Side-chain replacements in a minibinder against an XRE family regulator

The target is an XRE family transcriptional regulator from Burkholderiaceae.

Target sequence: MSAEQKLAEQLGKTLARARLAAGYAQELVAEHIGVNAETISRFERGAVLPTLPRLVELAELYQVPVSTLLRRSSPRAIDLAEELADKLSHLNDADRLWVSQWLTELCERLRQSAAGGRTAKKPHR

Starting binder sequence: SKVAMLEGEVHLLEIIILTLIVQYAFKAAVIKRQIREAKESGDKKEAERLKRQLAALRKKYARLIEAKEEEESEVEEELIAAMEPVIRANR

The two are predicted to dock like this:
Amino acid sequence: MSAEQKLAEQLGKTLARARLAAGYAQELVAEHIGVNAETISRFERGAVLPTLPRLVELAELYQVPVSTLLRRSSPRAIDLAEELADKLSHLNDADRLWVSQWLTELCERLRQSAAGGRTAKKPHR
Amino acid sequence: SKVAMLEGEVHLLEIIILTLIVQYAFKAAVIKRQIREAKESGDKKEAERLKRQLAALRKKYARLIEAKEEEESEVEEELIAAMEPVIRANR
């Protein structure tokens, strides 16, 4: 799969998520932008890469920055982990411990945010 | 609901991926420091051993992260499909 096709697929998933988070059906988005609904579907499947002006229009409609849409289509998580490892490798032991404790608290806060809806979830079977 | 369950699965997968990133970063940081120390002491054999250890660690975590990213992508596709009828019903 070409790099362009990979970008189109990743961006398409990001666009679908942003549309659904904003609460829009594909048909309503198409009406706002002045295209047919199949065009929106093609963008979201990654069949067609939106032009930059189209991407800006979608970002404005969904009330997210264009940079956010592009960032989520960005580099592999292992490369981000490597960059973090480089930064951590230069900390002294005390600072590394402090960062570890902060990351532990951050992970717990994220779990609590995800669990905010869990008291309403059905038990697994 | 199916939507709520799938949203929970996406959130859990994102937390797992973050955990893998953090686990790699802390383990790799130790090895990277040890490599610098071995180079500074002139111990080229130890530096090369540690470099191989780091490469193996990276390969392991890259595979683990990629597997979870594939799982997340599949769940996100299911979530989109599940949300579409709800959105269209103008709920």

All structures and binding outcomes described here are computed predictions, and none has been measured.

1. The first design applies R33V + R88H to the starting binder, the initial reference. R33, in helix 1, forms a salt bridge with target D93 but lies near target R96, while R88, in helix 2, pairs with target E27. The predicted outcome is a large gain of affinity, and this design becomes the reference. V33 rests against target S89, and H88 makes no lasting contact. Relief of repulsion from target R96 is a plausible cause, although neither replacement is tested alone.

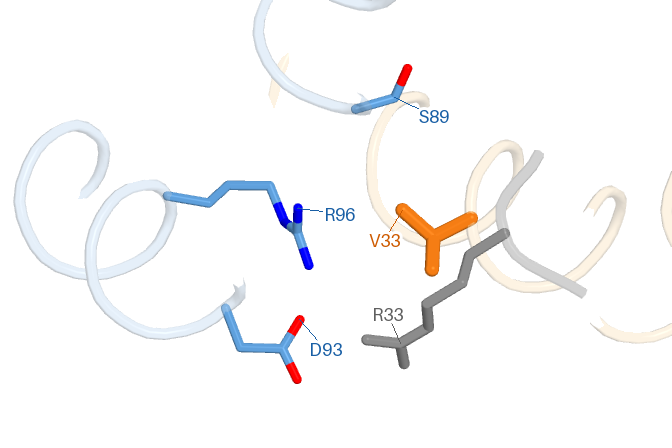
R33V, with the old side chain in gray, the new one in orange, and target S89, D93 and R96 in blue. In every panel, a dashed line is a polar contact in that particular model; a bond that most other predictions lack is treated as absent in the text.

2. R58P + E69K alters helix 2. R58 lies against target I78 and pairs with target D79 and E82, near target R76, while E69 only grazes target A77. When the pair is modeled, the complex is greatly destabilized, and no reliable binding arrangement emerges. Proline removes the salt bridges and may distort the helix, but its effect cannot be separated from that of E69K.

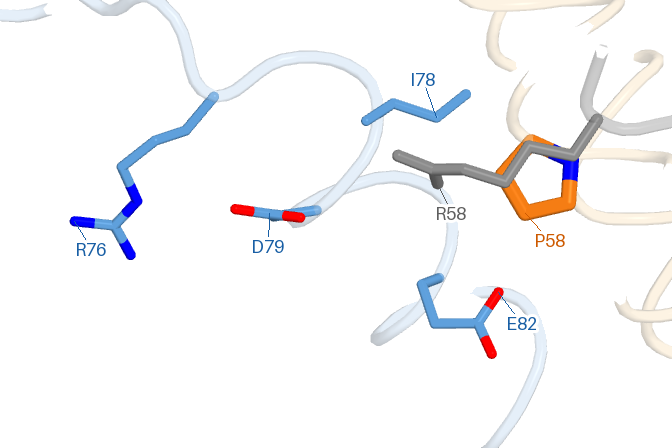
R58P, shown with target R76, I78, D79 and E82.

3. A29Y replaces a helix 1 alanine that sits against target A85, L88 and S89. This replacement greatly weakens predicted binding. Y29 keeps those neighbors and also reaches target R96, while binder H11 loses target A114. The ring is probably too bulky for so close an approach between helices.

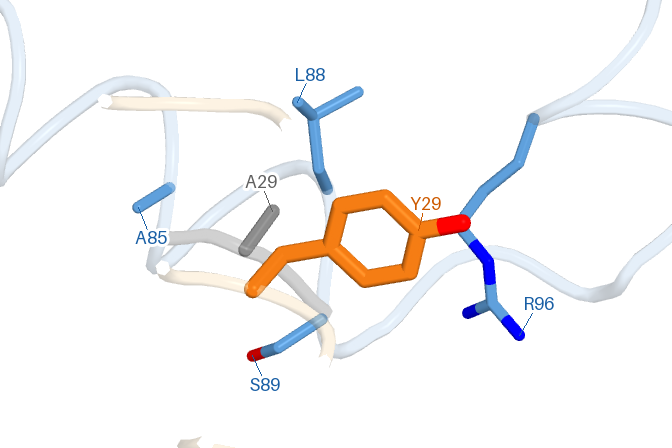
A29Y, shown with target A85, L88, S89 and R96.

4. I87V shortens a helix 2 side chain that touches target L20, G23 and A25. Relative to the reference, it does essentially nothing to predicted binding and is not kept. V87 holds the same partners and adds target Y24, while binder L12 gains target A115. The smaller hydrophobic group appears sufficient here.

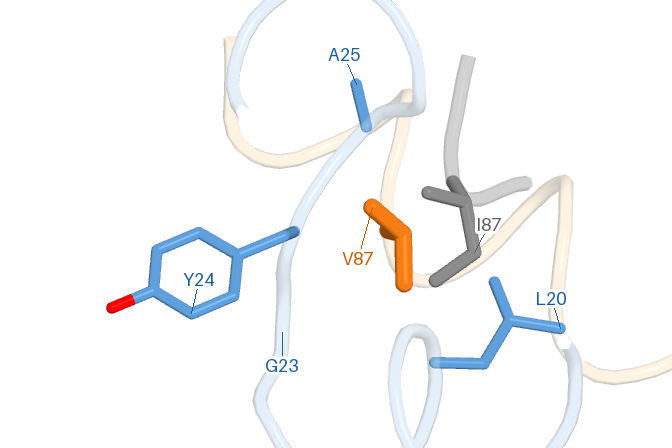
I87V beside target L20, G23, Y24 and A25.

5. I80M + E84V changes helix 2, where I80 meets target A16 and L20 and E84 pairs with target R19. On this prediction, binding would be about the same, and the reference stands. The binder shifts: M80 meets target P65, V84 has no stable partner, and binder S73, E76 and E77 lose their polar links to target K13 and R17. This part of helix 2 seems to tolerate rearrangement.

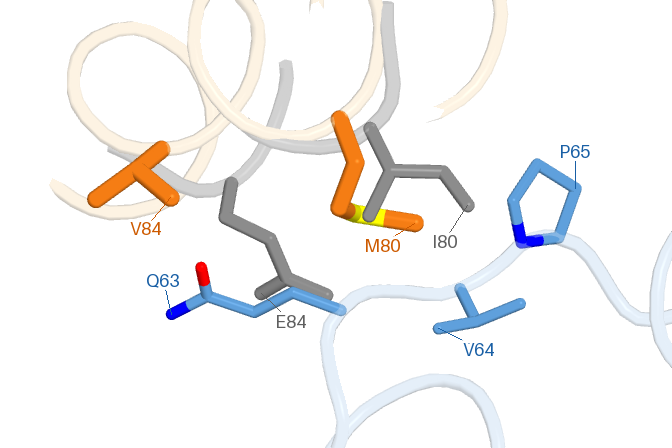
I80M + E84V near target Q63, V64 and P65, with the old binder laid onto the new pose.

6. Y61R replaces a helix 2 tyrosine that only brushes target I78. The modeled interaction loses much of its strength against the reference, and the binder can no longer be placed with confidence. So slight a contact does not explain the loss. The tyrosine may support the binder's own fold, or arginine may be repelled by target R76.

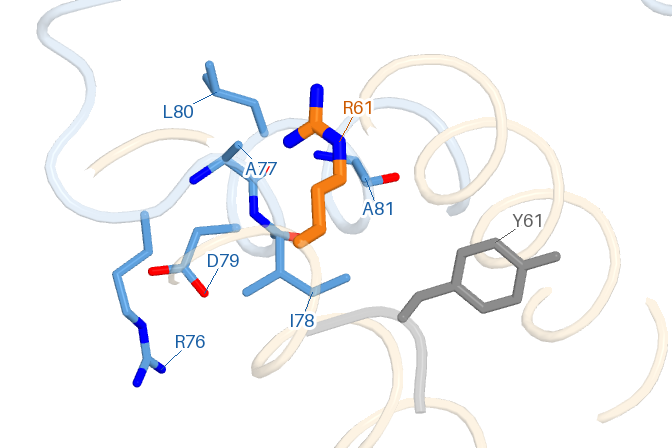
Y61R laid onto the earlier design's pose, with target residues R76 through A81.

7. I16D places an acid in helix 1, where isoleucine makes only marginal contact with target R111. The predicted outcome is a gain of affinity, and the design becomes the reference. D16 forms a salt bridge with target R111, the likely source of the benefit. Elsewhere, binder V22 exchanges target C107 for L103, and binder I65 gains target A77.

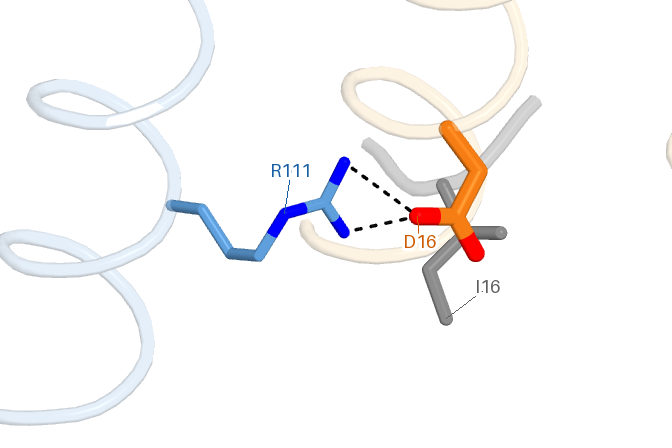
I16D, shown with target R111.

8. I15Q changes the neighboring helix 1 residue, which lies against target L110 and R111. When it is modeled, the complex is destabilized. Q15 touches the same residues, so the difference is probably chemical: a polar amide is a poorer match than isoleucine for leucine and the hydrocarbon stem of arginine.

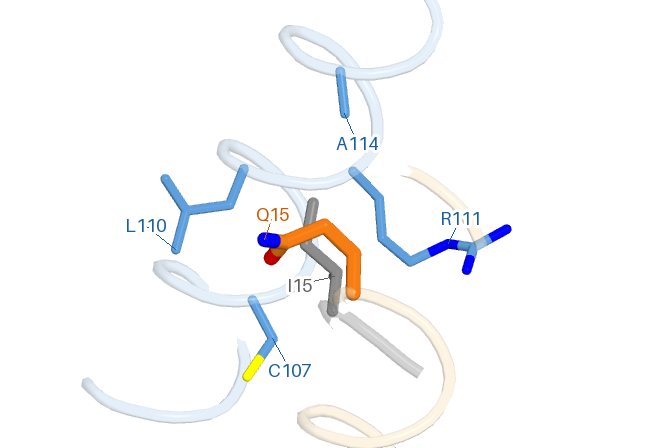
I15Q among target C107, L110, R111 and A114.

9. I21V + R91L combines a helix 1 position touching target A77 and A81 with the binder's terminal residue, which skims target A25. The pair leaves predicted binding much as it is and is not carried forward. V21 retains both alanines, and L91 settles against target A25. Valine seems adequate at position 21, though small opposing effects could cancel.

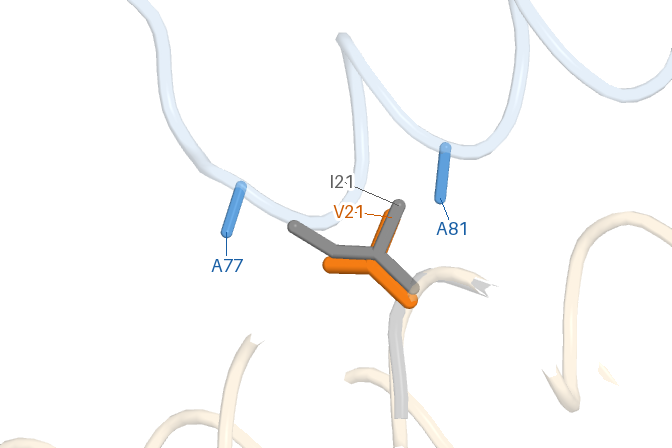
I21V beside target A77 and A81.

10. E84D shortens a helix 2 acid that pairs with target R19 but also lies near target E44. Its effect on predicted binding is negligible, and the reference is unchanged. D84 has no persistent contact, binder M83 loses target L20, and binder I87 loses target G23. The salt bridge may be worth little because the nearby like charge offsets it.

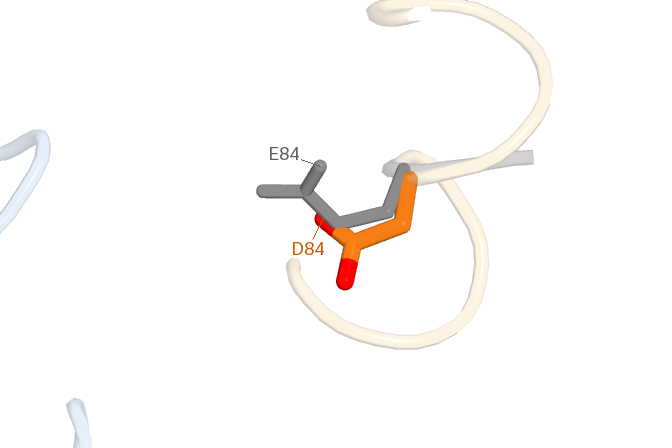
E84D, with the old binder laid onto the new pose and no target residue close enough to draw.

11. A25I enlarges a binder alanine in helix 1 that fits against target L84 and A85. On this prediction, binding would be much weaker. I25 contacts target A81, L84 and L88. Binder I21 loses target A81 and binder I65 loses target A77 and I78, although binder E66 gains a salt bridge to target R76. The branched side chain probably wedges the surfaces apart.

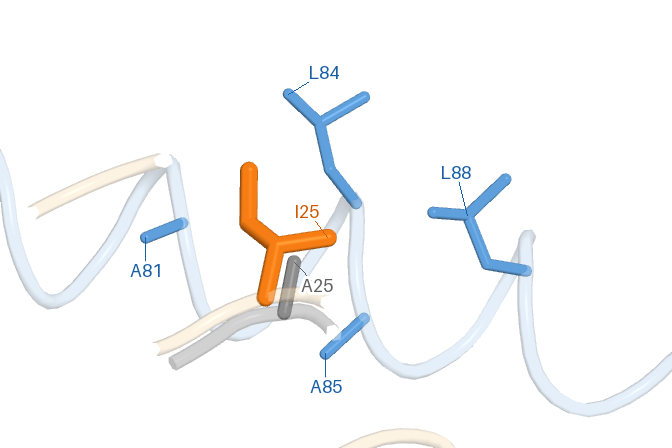
Binder A25I among target A81, L84, A85 and L88.

12. E84W puts a large aromatic group in place of the helix 2 glutamate that pairs with target R19 near target E44. The modeled interaction keeps roughly the strength of the reference, which stays in place. W84 finds no steady partner, binder E76 gains a salt bridge with target R71, and binder M83 loses target L20. Position 84 again appears to contribute little.

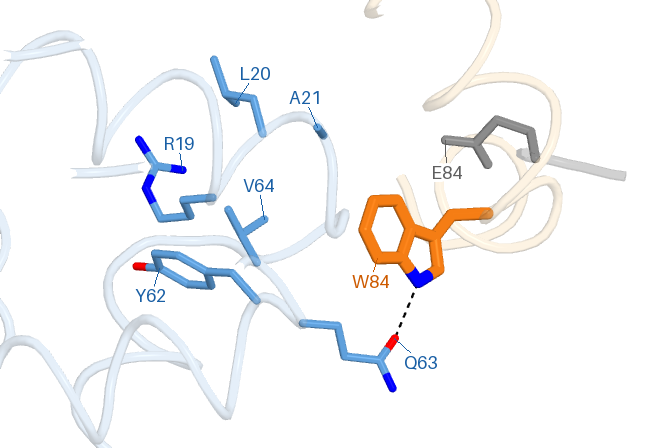
E84W, shown with target R19, L20, A21, Y62, Q63 and V64.

13. Y24H replaces the binder's helix 1 tyrosine that covers target I78, A81 and E82 and hydrogen bonds to the last. The predicted outcome is a loss of affinity. H24 preserves these contacts, but binder R58 loses its salt bridge to target E82. The smaller, more polar ring may cover this patch less well and unsettle the adjacent charge pair.

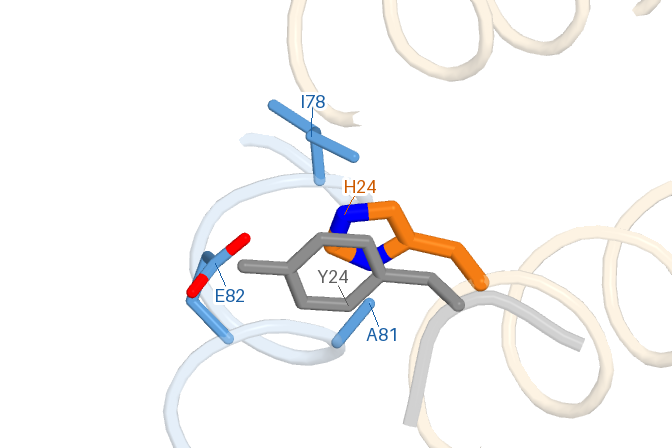
Binder Y24H beside target I78, A81 and E82.

14. A25M returns to the binder's helix 1 alanine facing target L84 and A85. When it is modeled, the complex is destabilized, though less severely than by isoleucine. M25 touches target A81, L84 and L88, and binder I65 again loses target A77 and I78. Flexibility may ease the crowding, but the site still seems too small.

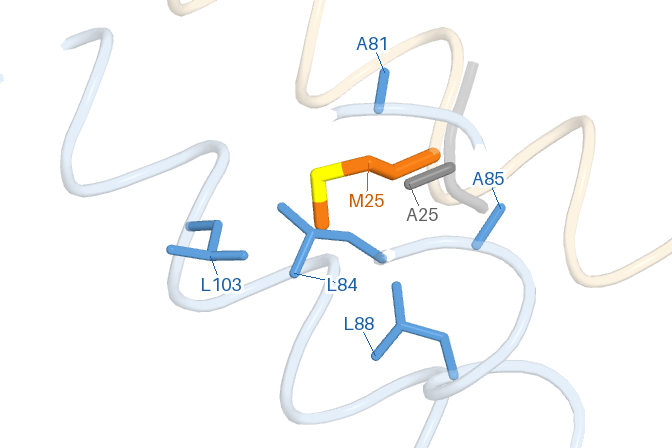
Binder A25M among target A81, L84, A85, L88 and L103.

15. I15E introduces a charge where the helix 1 isoleucine meets target L110 and R111. This replacement weakens predicted binding. E15 touches both but forms no salt bridge with the arginine, and new contacts from binder E14 to target R71 and binder V22 to target C107 do not compensate. As with glutamine, lost hydrophobic character is the likely cost.

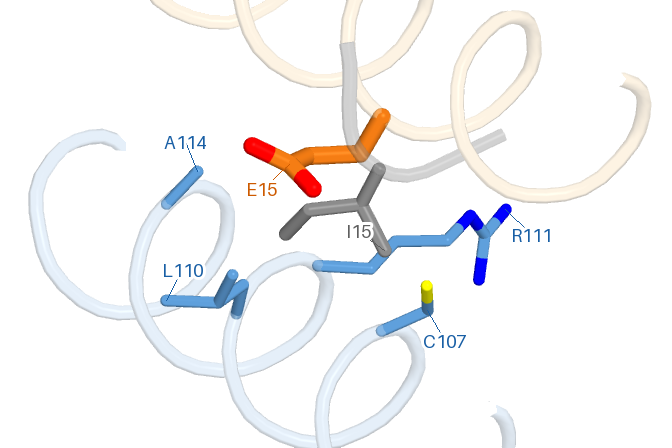
I15E among target C107, L110, R111 and A114.

16. R91N changes the binder's terminal loop residue, which scarcely reaches target A25. Relative to the reference, it does essentially nothing to computed binding and is not retained. N91 only grazes target G23, Y24 and A25, suggesting that this position is peripheral.

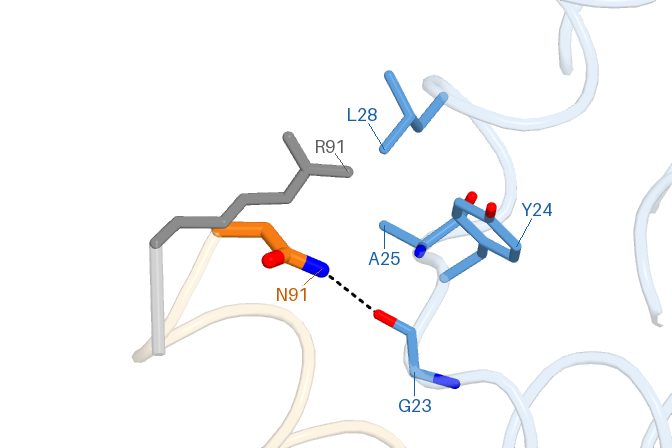
R91N near target G23, Y24, A25 and L28.

17. F26T removes a helix 1 aromatic ring that lies against target R96 and S100. On this prediction, binding would be stronger, and the design becomes the reference. T26 keeps only target S100, while binder T19 and V22 both gain target C107. A smaller, polar residue may suit these polar neighbors and let the helix seat more closely.

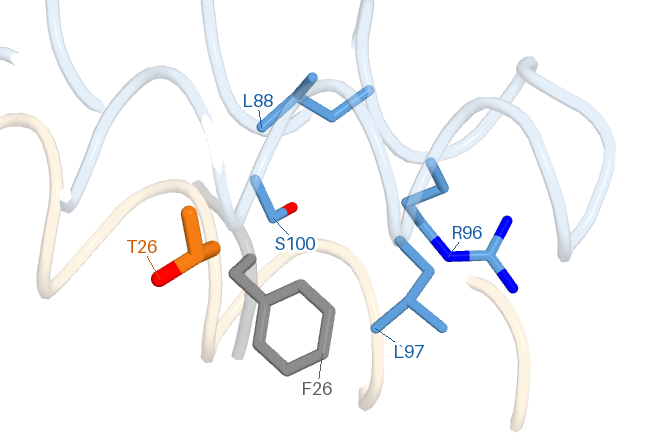
F26T, shown with target L88, R96, L97 and S100.

18. I21W enlarges the helix 1 residue resting on target A77 and A81. The modeled interaction loses strength against the reference. W21 touches target L80 and A81, and neither it nor binder I65 now reaches target A77. Since valine appears tolerated here, excess bulk is the probable cause.

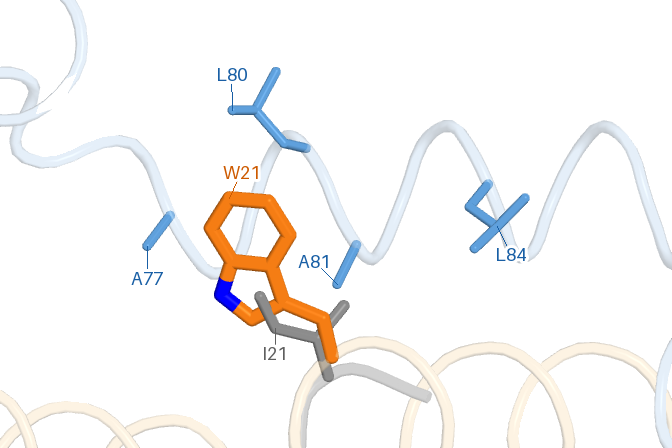
I21W among target A77, L80, A81 and L84.

19. E72L replaces a helix 2 glutamate that forms a salt bridge with target R72. The predicted outcome is no appreciable change in affinity, and the reference stands. L72 makes no sustained contact. The charge pair may add little because water competes for both partners.

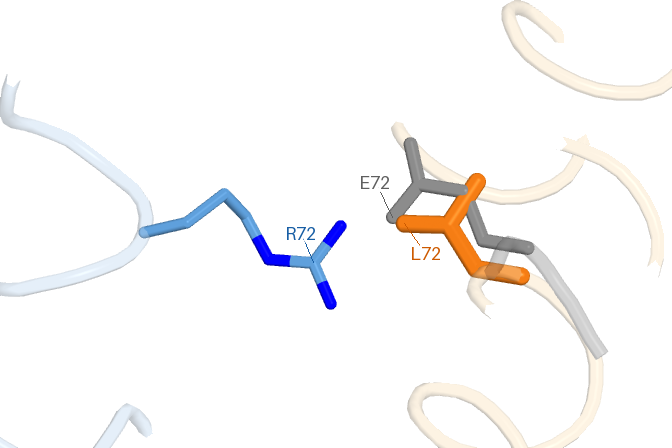
Binder E72L, shown with target R72.

The best design overall is design 17, which carries I16D + F26T + R33V + R88H. It is predicted to bind far better than the starting binder, and its interface is modeled with confidence.

Final binder sequence: SKVAMLEGEVHLLEIDILTLIVQYATKAAVIKVQIREAKESGDKKEAERLKRQLAALRKKYARLIEAKEEEESEVEEELIAAMEPVIHANR

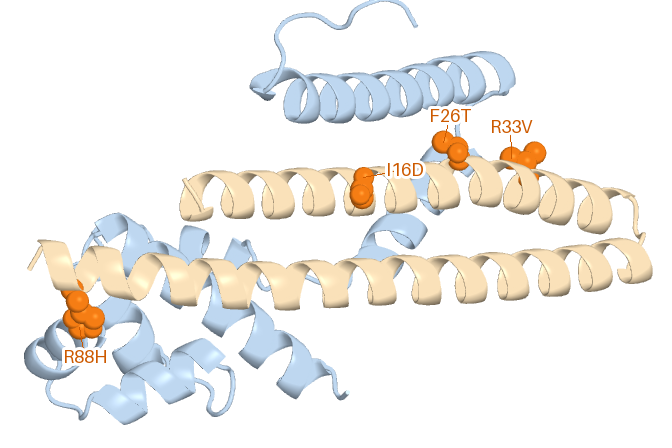
The whole final complex, with the target in pale blue, the binder in pale orange, and side chains that differ from the start as orange spheres.

The predictions favor a binder whose helix 1 lies closely along the target helices spanning A77 to A114. On the binder, they favor hydrophobic isoleucine at 15 against target L110 and R111, with an acid at 16 to pair with that arginine. Binder position 21 suits a modest aliphatic side chain, 24 suits tyrosine over histidine, and 25 and 29 suit alanine. Threonine is preferred to phenylalanine at 26. Valine at 33 avoids a positive charge near target R96, although its benefit is seen only together with R88H.

In helix 2, the predictions favor keeping Y61 and probably R58, which pairs with target D79 and E82. Binder positions 72, 84, 87 and 91 are more permissive, and the salt bridges at 72 and 84 appear dispensable. The changes to avoid are added bulk at 21, 25 or 29, a polar or acidic residue at 15, arginine at 61 and, most likely, proline within helix 2.